Reshaping a nanobody interface against the zebrafish C2orf76 homolog

A lysine near the end of a helix marks this site on the UPF0538 protein C2orf76 homolog from Danio rerio, with nonpolar side chains and an acidic patch close by. The structures and outcomes that follow are all computed, so statements about binding describe a modelled interface that no experiment has checked.

Target: MMCDRAVLTVRLVRSFEHRNFKPLVFKDVNLDQTVDEFISFVKQDISVRAGLPPPFRKFDYDTLKIIHQAHGAKTNELVMSLEDDEKLILREGCRLRACGVANETELAFFKMTDYIKFKADPHSEW

Starting nanobody: QVQLVESGGGLVQAGGSLRLSCAASGFTVSRSVMGWYRQAPGKQRELVAAIDSLGYTAYADFVEGRFTISRGNAKNTVYLQMNSLSVEDTAVYYCATKKFLPGGYVETYWGQGTQVTVSS

Co-folded model of the target and the binder:
């Protein structure tokens, strides 16, 4: 029987501009669950996870995107590609496997409105 | 060639409304990040509203629910509906799109701008 369980890394993105990230590792993830089910699971884990700083715990993450290293990246830019959202953002109602999630996949977890503002003005500063 | 042409600006009384249009050619609006920006005299250009390829939108805090970005994919056009205008909204309004390139580089293509003037 093929193992349906995967190890996934979920990178919490508190801020794109300040590159304020925290990676979380999830083991034994069922890839045949829906995106909505996985989001609920991650949010539940965040609410009780020991050692997670409060700014990361009390933030309204709503969107998962598969992280691919940008080709030719040579700076401290965000590792996640800002293109291919139609293919890489996990859609509600989709199952993780069907959305392209596999064992050892890395996902960014963020607030969509923050992401859109960042894409529209990626070099903004305070 | 990428081209963006804004229209719909003008003079309007405080409390009034305007609808800006941005006709695009040389790329597909529905597959792009589109934004409206403004620049008042003596100020830096600032983001007003954005819409991404999936149709999600975001607004600057100063918009306070008064403006709505939308798109007409069949017309390859982006709109900004501006309601409850005040004199502080007086600025040149620009439409822009961003193209994300290999190596993390970003190209921005700007329209020529349309003047919005709000009188008290």
């Amino acid at each position: 029987m093929m193992c349906d369980r995967a190890v996934l890394t979920v990178r919490l993105v508190r801020s794109f501009e300040h590159r304020n990230f925290k990676p979380l590792v999830f083991k034994d993830v069922n890839l045949d669950q829906t995106v909505d089910e996985f989001i609920s699971f991650v949010k539940q884990d965040i609410s009780v996870r020991a050692g997670l700083p409060p700014p990361f715990r009390k933030f309204d993450y709503d969107t998962l995107k598969i992280i691919h290293q940008a080709h030719g990246a040579k700076t401290n830019e965000l590792v996640m590609s800002l293109e291919d959202d139609e293919k890489l953002i996990l859609r509600e109602g989709c199952r993780l496997r069907a959305c392209g999630v596999a064992n050892e996949t890395e996902l960014a977890f963020f607030k969509m409105t923050d992401y859109i503002k960042f894409k529209a003005d990626p070099h903004s500063e305070w | 060639q990428v081209q963006l042409v804004e229209s719909g600006g003008g003079l309007v009384q405080a409390g009034g409304s305007l609808r800006l249009s941005c006709a695009a050619s040389g790329f597909t609006v529905s597959r792009s990040v589109m934004g409206w920006y403004r620049q008042a005299p003596g100020k830096q250009r600032e983001l007003v509203a954005a819409i991404d390829s999936l149709g999600y939108t975001a607004y600057a805090d100063f918009v306070e629910g008064r403006f709505t970005i939308s798109r007409g994919n069949a017309k390859n056009t982006v709109y900004l509906q501006m309601n409850s205008l005040s004199v502080e909204d007086t600025a040149v309004y620009y439409c822009a799109t961003k193209k994300f390139l290999p190596g993390g580089y970003v190209e921005t293509y700007w329209g020529q701008g349309t003047q919005v003037t709000v009188s008290s």

Both chains are numbered sequentially, without an antibody scheme. The lysine is target K119, its helix also presents M112, T113, I116, K117 and A120, and the acidic patch comprises E83, D85 and E86. Initially, the binder's CDR2 and neighbouring framework lie along the helix, CDR1 meets K119, and CDR3 reaches target loop residues L82, E83 and P122. Each mutant is compared with the parent sequence, meaning the best design so far.

1. V33→D in CDR1 and Y56→N in CDR2 give a better predicted binder. The valine rested against target K119 and A120, whereas the aspartate forms a salt bridge with K119, replacing the one from binder D52. The smaller N56 keeps the tyrosine's contacts with target M112 and I116. The new charge pair may be better placed, but either mutation could be responsible. Both are carried forward.

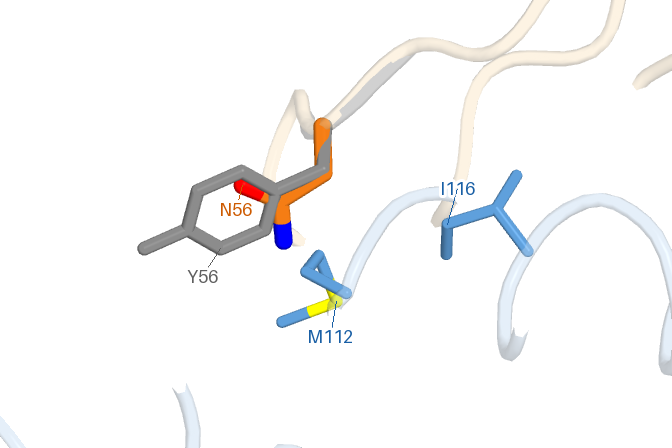
Y56→N beside target M112 and I116, with the old side chain gray, the new one orange and target residues blue. The close-ups each come from a single predicted structure, whose polar contacts are dashed; the text counts only contacts that most of the models share.

2. N56→R, A58→N, G103→N and G104→D make a far poorer predicted binder. No reliable pose emerges, so there are no new contacts to read. In the parent sequence, A58 nestles against target T113, I116 and K117, where a larger polar group may fit badly. Replacing the two CDR3 glycines could also restrict that loop.

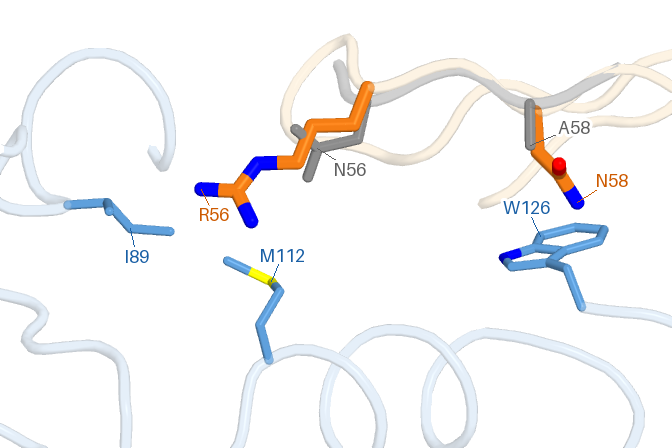
A58→N and N56→R with target I89, M112 and W126, the old binder overlaid on the new pose.

3. With S53→H and F100→I, the mutant is about level by the score. H53 lies against target D85 and E86, where serine only grazed E86. I100 keeps target L82 but exchanges K119 for E83 and W126. The pose shifts, bringing the binder's framework to target P122 and H123. These new contacts bring no net advantage, and the parent sequence stands.

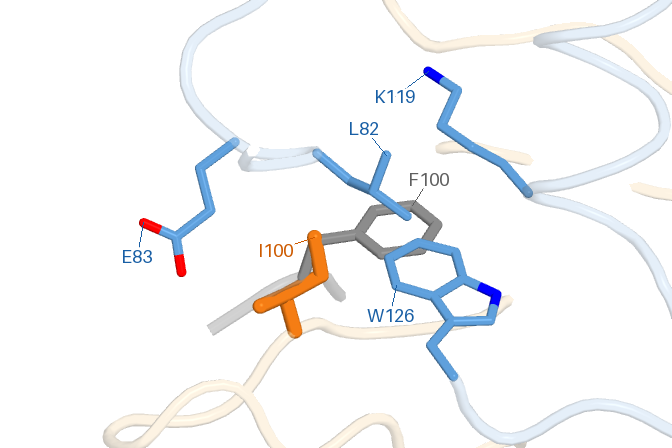
F100→I with target L82, E83, K119 and W126.

4. The CDR3 mutations F100→W and Y105→Q yield a design that is inferior by the score. Tryptophan retains target L82 and hydrogen bonds to E83 through its backbone, but loses the phenylalanine's contact with K119. Q105 gives up a faint contact with target W126. The larger ring at 100 may sit less comfortably between L82 and K119.

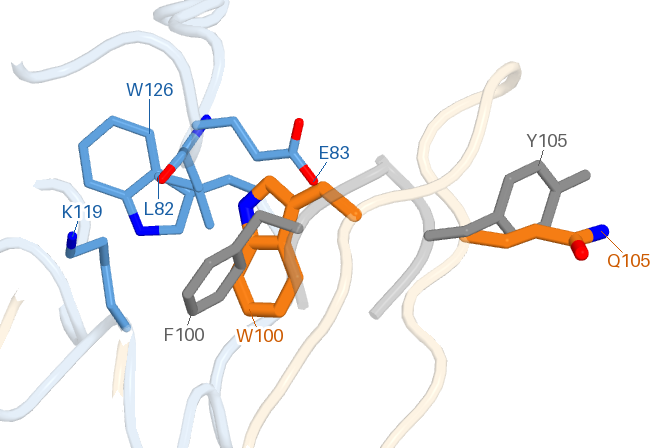
F100→W and Y105→Q with target L82, E83, K119 and W126.

5. Combining F100→E with V106→L produces a much poorer predicted binder. E100 leaves target L82 and K119 and puts its negative charge beside E83, while position 106 stays peripheral. Repulsion and lost nonpolar contact probably outweigh both a backbone hydrogen bond to E83 and a new salt bridge from binder R31 to target E86.

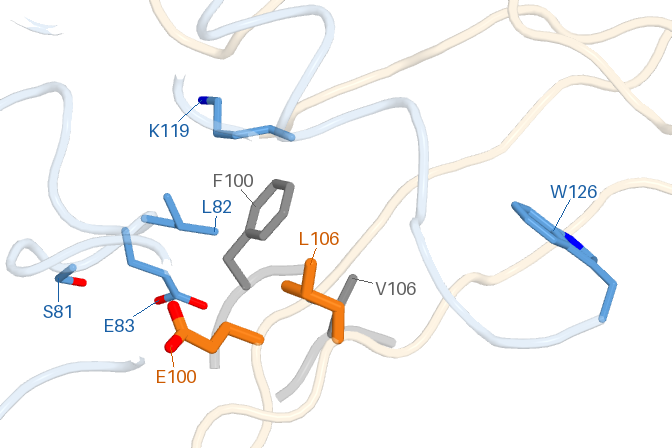
F100→E and V106→L with target S81, L82, E83, K119 and W126.

6. The mutant carrying T57→H, A58→M, L101→R and G104→I is inferior by the score. Positions 57, 101 and 104 only skim the target, before and after. M58 keeps target I116 and K117 but loses T113, and binder L47 and L54 lose target K117 and D85, respectively. A longer side chain at 58 may be nudging its neighbours out of place.

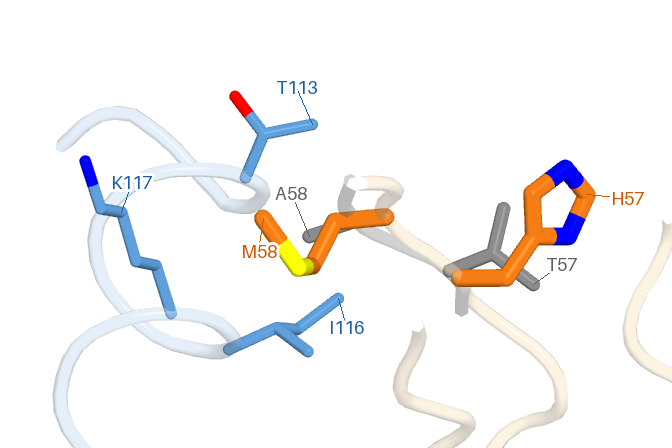
A58→M and T57→H with target T113, I116 and K117.

7. A58→W, K98→W, F100→R and G103→Q result in a far poorer predicted binder. The local contacts look attractive: R100 forms a salt bridge with target E83, both W98 and R100 hydrogen bond to the target K119 backbone, and Q103 bonds to target H71. However, binder L47 and Y59 lose their hold on target K117. The bulky W58 may disturb that region, although its effect is not isolated.

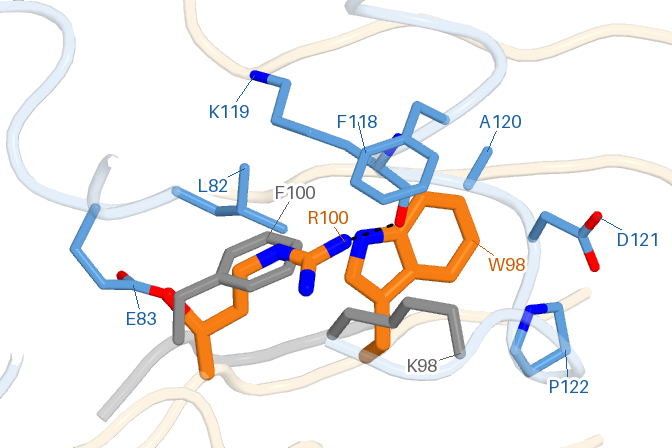
F100→R and K98→W with target L82, E83 and F118 through P122.

8. Pairing K98→M with F100→K gives a mutant that is superior by the score. M98 adds target P122 to the existing A120 contact. K100 preserves contact with target L82 and K119, reaches F118, and hydrogen bonds to S124 and the D121 backbone. Lysine plausibly suits this spot because its carbon chain can pack while its tip donates hydrogen bonds. The framework also gains target P122 and H123. This becomes the parent sequence.

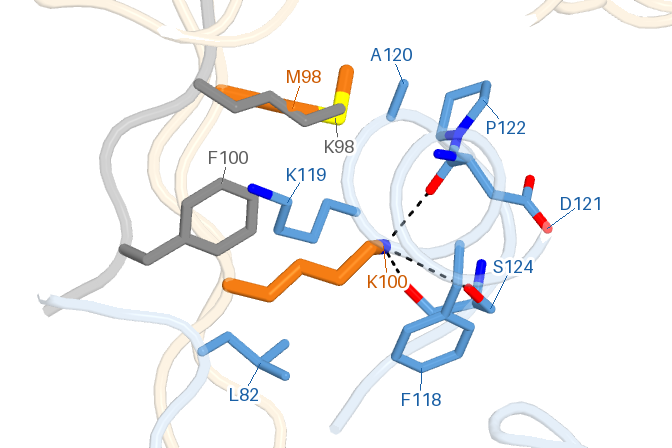
F100→K and K98→M with target L82, F118 through P122 and S124, the old binder overlaid on the new pose.

9. D52→I, M98→K, K100→F and P102→R together make a better predicted binder. I52 removes a negative charge from beside target D85 and covers M112 as well as I116. Positions 98 and 100 revert, surrendering the K100 hydrogen bonds, and F100 settles against target L82, E83 and K119. R102 merely brushes target E83, where proline had met A70, A73 and V79. The nonpolar fit at 52 seems the likeliest source of the gain. All four mutations pass into the parent sequence.

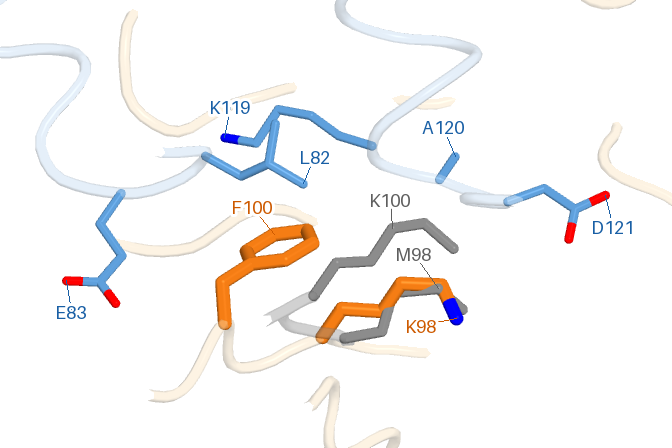
K100→F and M98→K with target L82, E83, K119, A120 and D121, the old binder overlaid on the new pose.

10. The reversions D33→V and N56→Y leave the mutant slightly inferior by the score. Valine still touches target K119 but cannot form the salt bridge, and tyrosine meets target M112 as asparagine did. The cost may be small because removing D33 also relieves its closeness to the like charge of target D85.

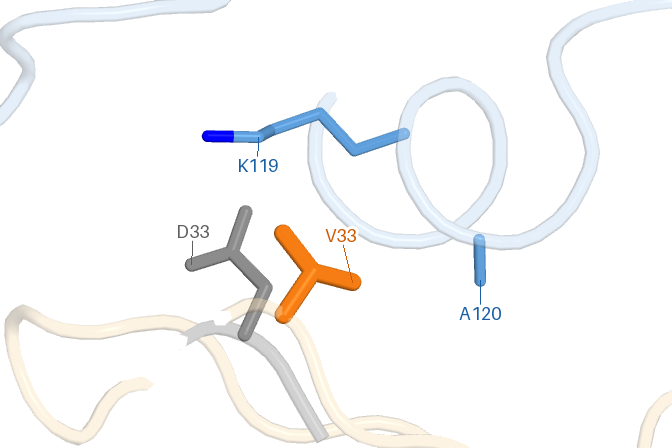
D33→V with target K119 and A120.

11. N56→I and T57→W in CDR2 give a poorer predicted binder. I56 adds target I116 to M112, while W57 remains as marginal as the threonine. Meanwhile, binder I52 loses target M112 and binder L54 loses target I89. The extra bulk may unsettle CDR2 by more than new CDR3 contacts with target E125 and W126 can repay.

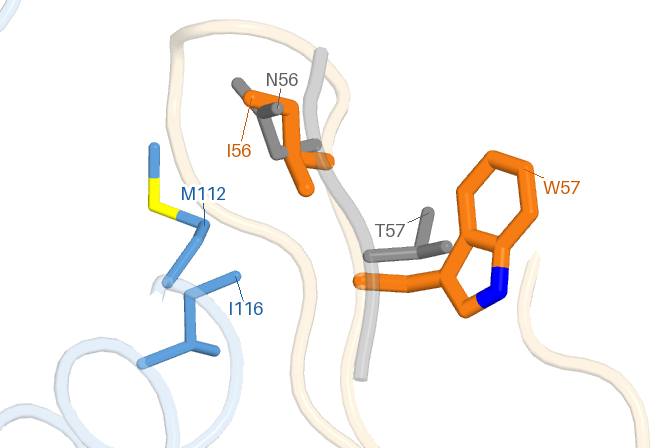
N56→I and T57→W with target M112 and I116.

12. With I52→N and A58→Q, the design is far inferior by the score. The binder can no longer be placed with confidence. Both original side chains lay against target I116 and its neighbours, so a reasonable inference is that polar amides are a poor match for this largely nonpolar helix face.

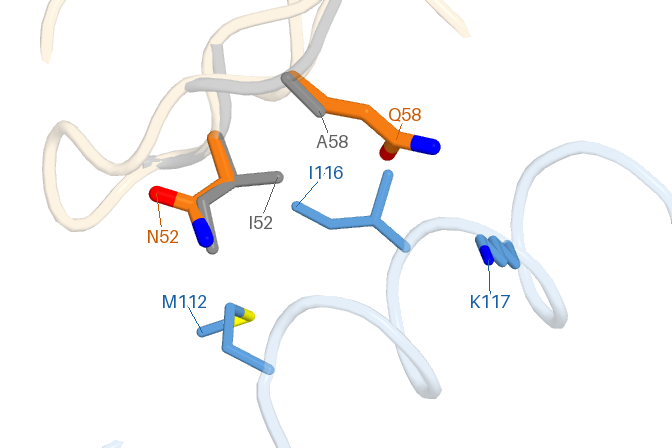
I52→N and A58→Q with target M112, I116 and K117, the old binder overlaid on the new pose.

13. R102→P and E107→D produce a comparable predicted binder. Proline rests on target E83, which arginine only brushed, and neither acid at 107 makes lasting contact. Binder S53 gains a hydrogen bond to target E86. The parent sequence is kept, and the result suggests that R102 contributed little to mutant 9.

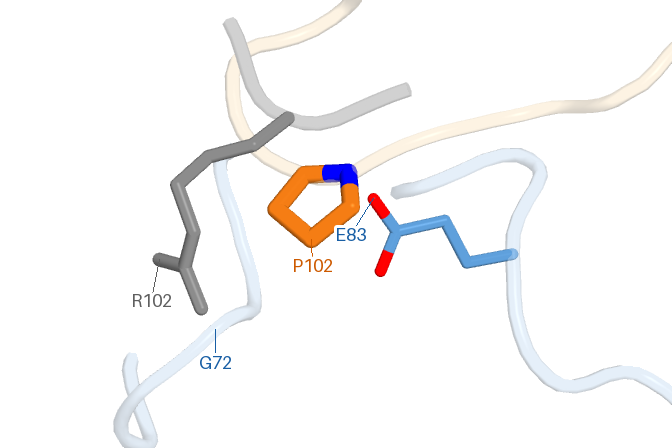
R102→P with target G72 and E83, the old binder overlaid on the new pose.

14. The mutant with N56→W and K98→I is essentially unchanged by the score. W56 still contacts target M112, and I98 adds target K119 to A120. Binder K99 now hydrogen bonds to the backbone of target D121 and S124, while F100 loses target L82 and K119. The gains and losses appear to cancel, and neither mutation is retained.

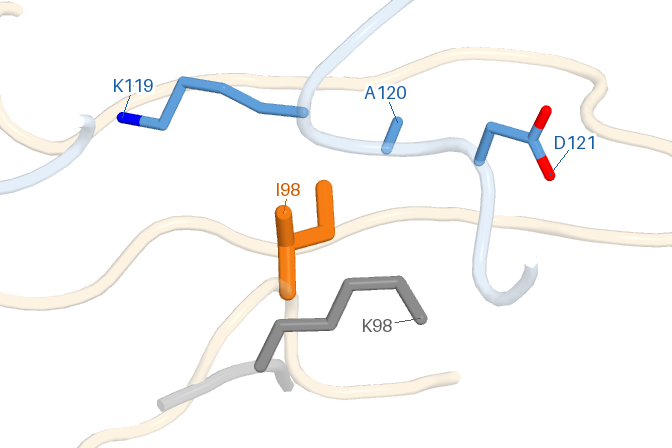
K98→I with target K119, A120 and D121.

15. I52→D and L101→Y make a much poorer predicted binder. Position 101 hardly engages target E83 with either side chain. Aspartate at 52 loses target M112 and again brings a negative charge near D85, and binder L54 parts from target D85 and I89. Alongside mutants 9 and 12, this points to a preference for a nonpolar residue at 52.

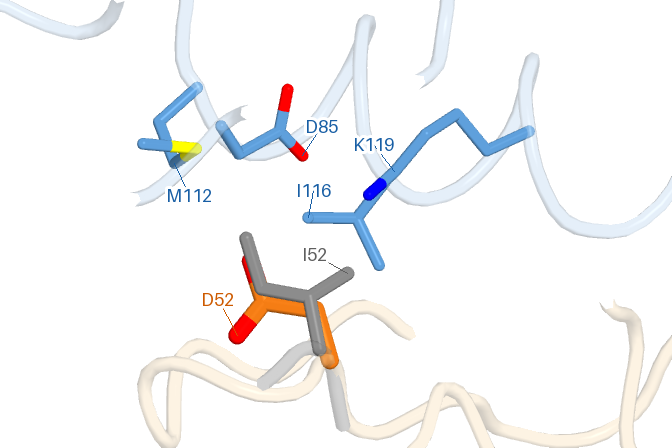
I52→D with target D85, M112, I116 and K119.

16. D33→L, R102→P, V106→I and E107→D give a roughly equivalent predicted binder. Leucine trades the salt bridge for nonpolar contact with target K119 and A120, and removes a like charge near D85. I106 moves onto target P122, while positions 102 and 107 stay at or beyond the fringe. The salt bridge thus looks replaceable in this combination, but the parent sequence stays.

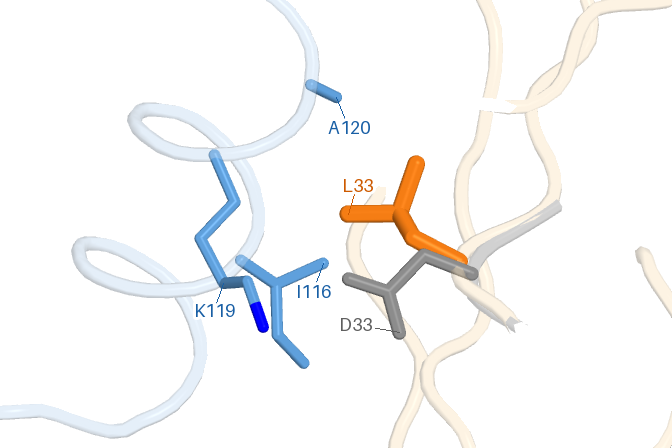
D33→L with target I116, K119 and A120.

The best design overall is mutant 9, a far better predicted binder than the start, with a confidently modelled interface. Its net mutations are V33→D, D52→I, Y56→N and P102→R.

Final sequence: QVQLVESGGGLVQAGGSLRLSCAASGFTVSRSDMGWYRQAPGKQRELVAAIISLGNTAYADFVEGRFTISRGNAKNTVYLQMNSLSVEDTAVYYCATKKFLRGGYVETYWGQGTQVTVSS

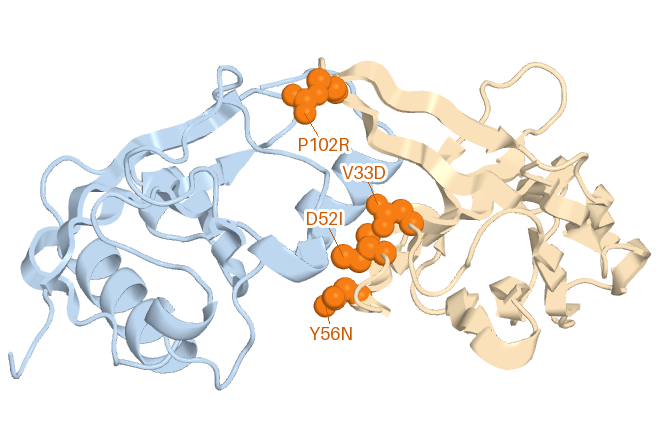
The final complex, with the target pale blue, the binder pale orange and side chains that differ from the start as orange spheres.

Because mutations always came in groups, the preferences at single positions are inferred. The predictions favor a snug, nonpolar CDR2 surface, with isoleucine at 52 against target M112 and I116, a small alanine at 58, and L54 reaching target I89. Around it, binder L47, Y59 and D61 hold target K117, and Y37 hydrogen bonds to the target A120 backbone.

Near target K119, the predictions accept either aspartate or leucine at binder position 33. They favor phenylalanine at 100 against target L82 and K119, or lysine there when paired with M98. Positions 56, 98 and 102 allow some variety. The things to avoid are acidic or polar residues at 52, larger side chains at 58, an acid at 100 beside target E83, and added bulk that gains outlying contacts while loosening those along the helix.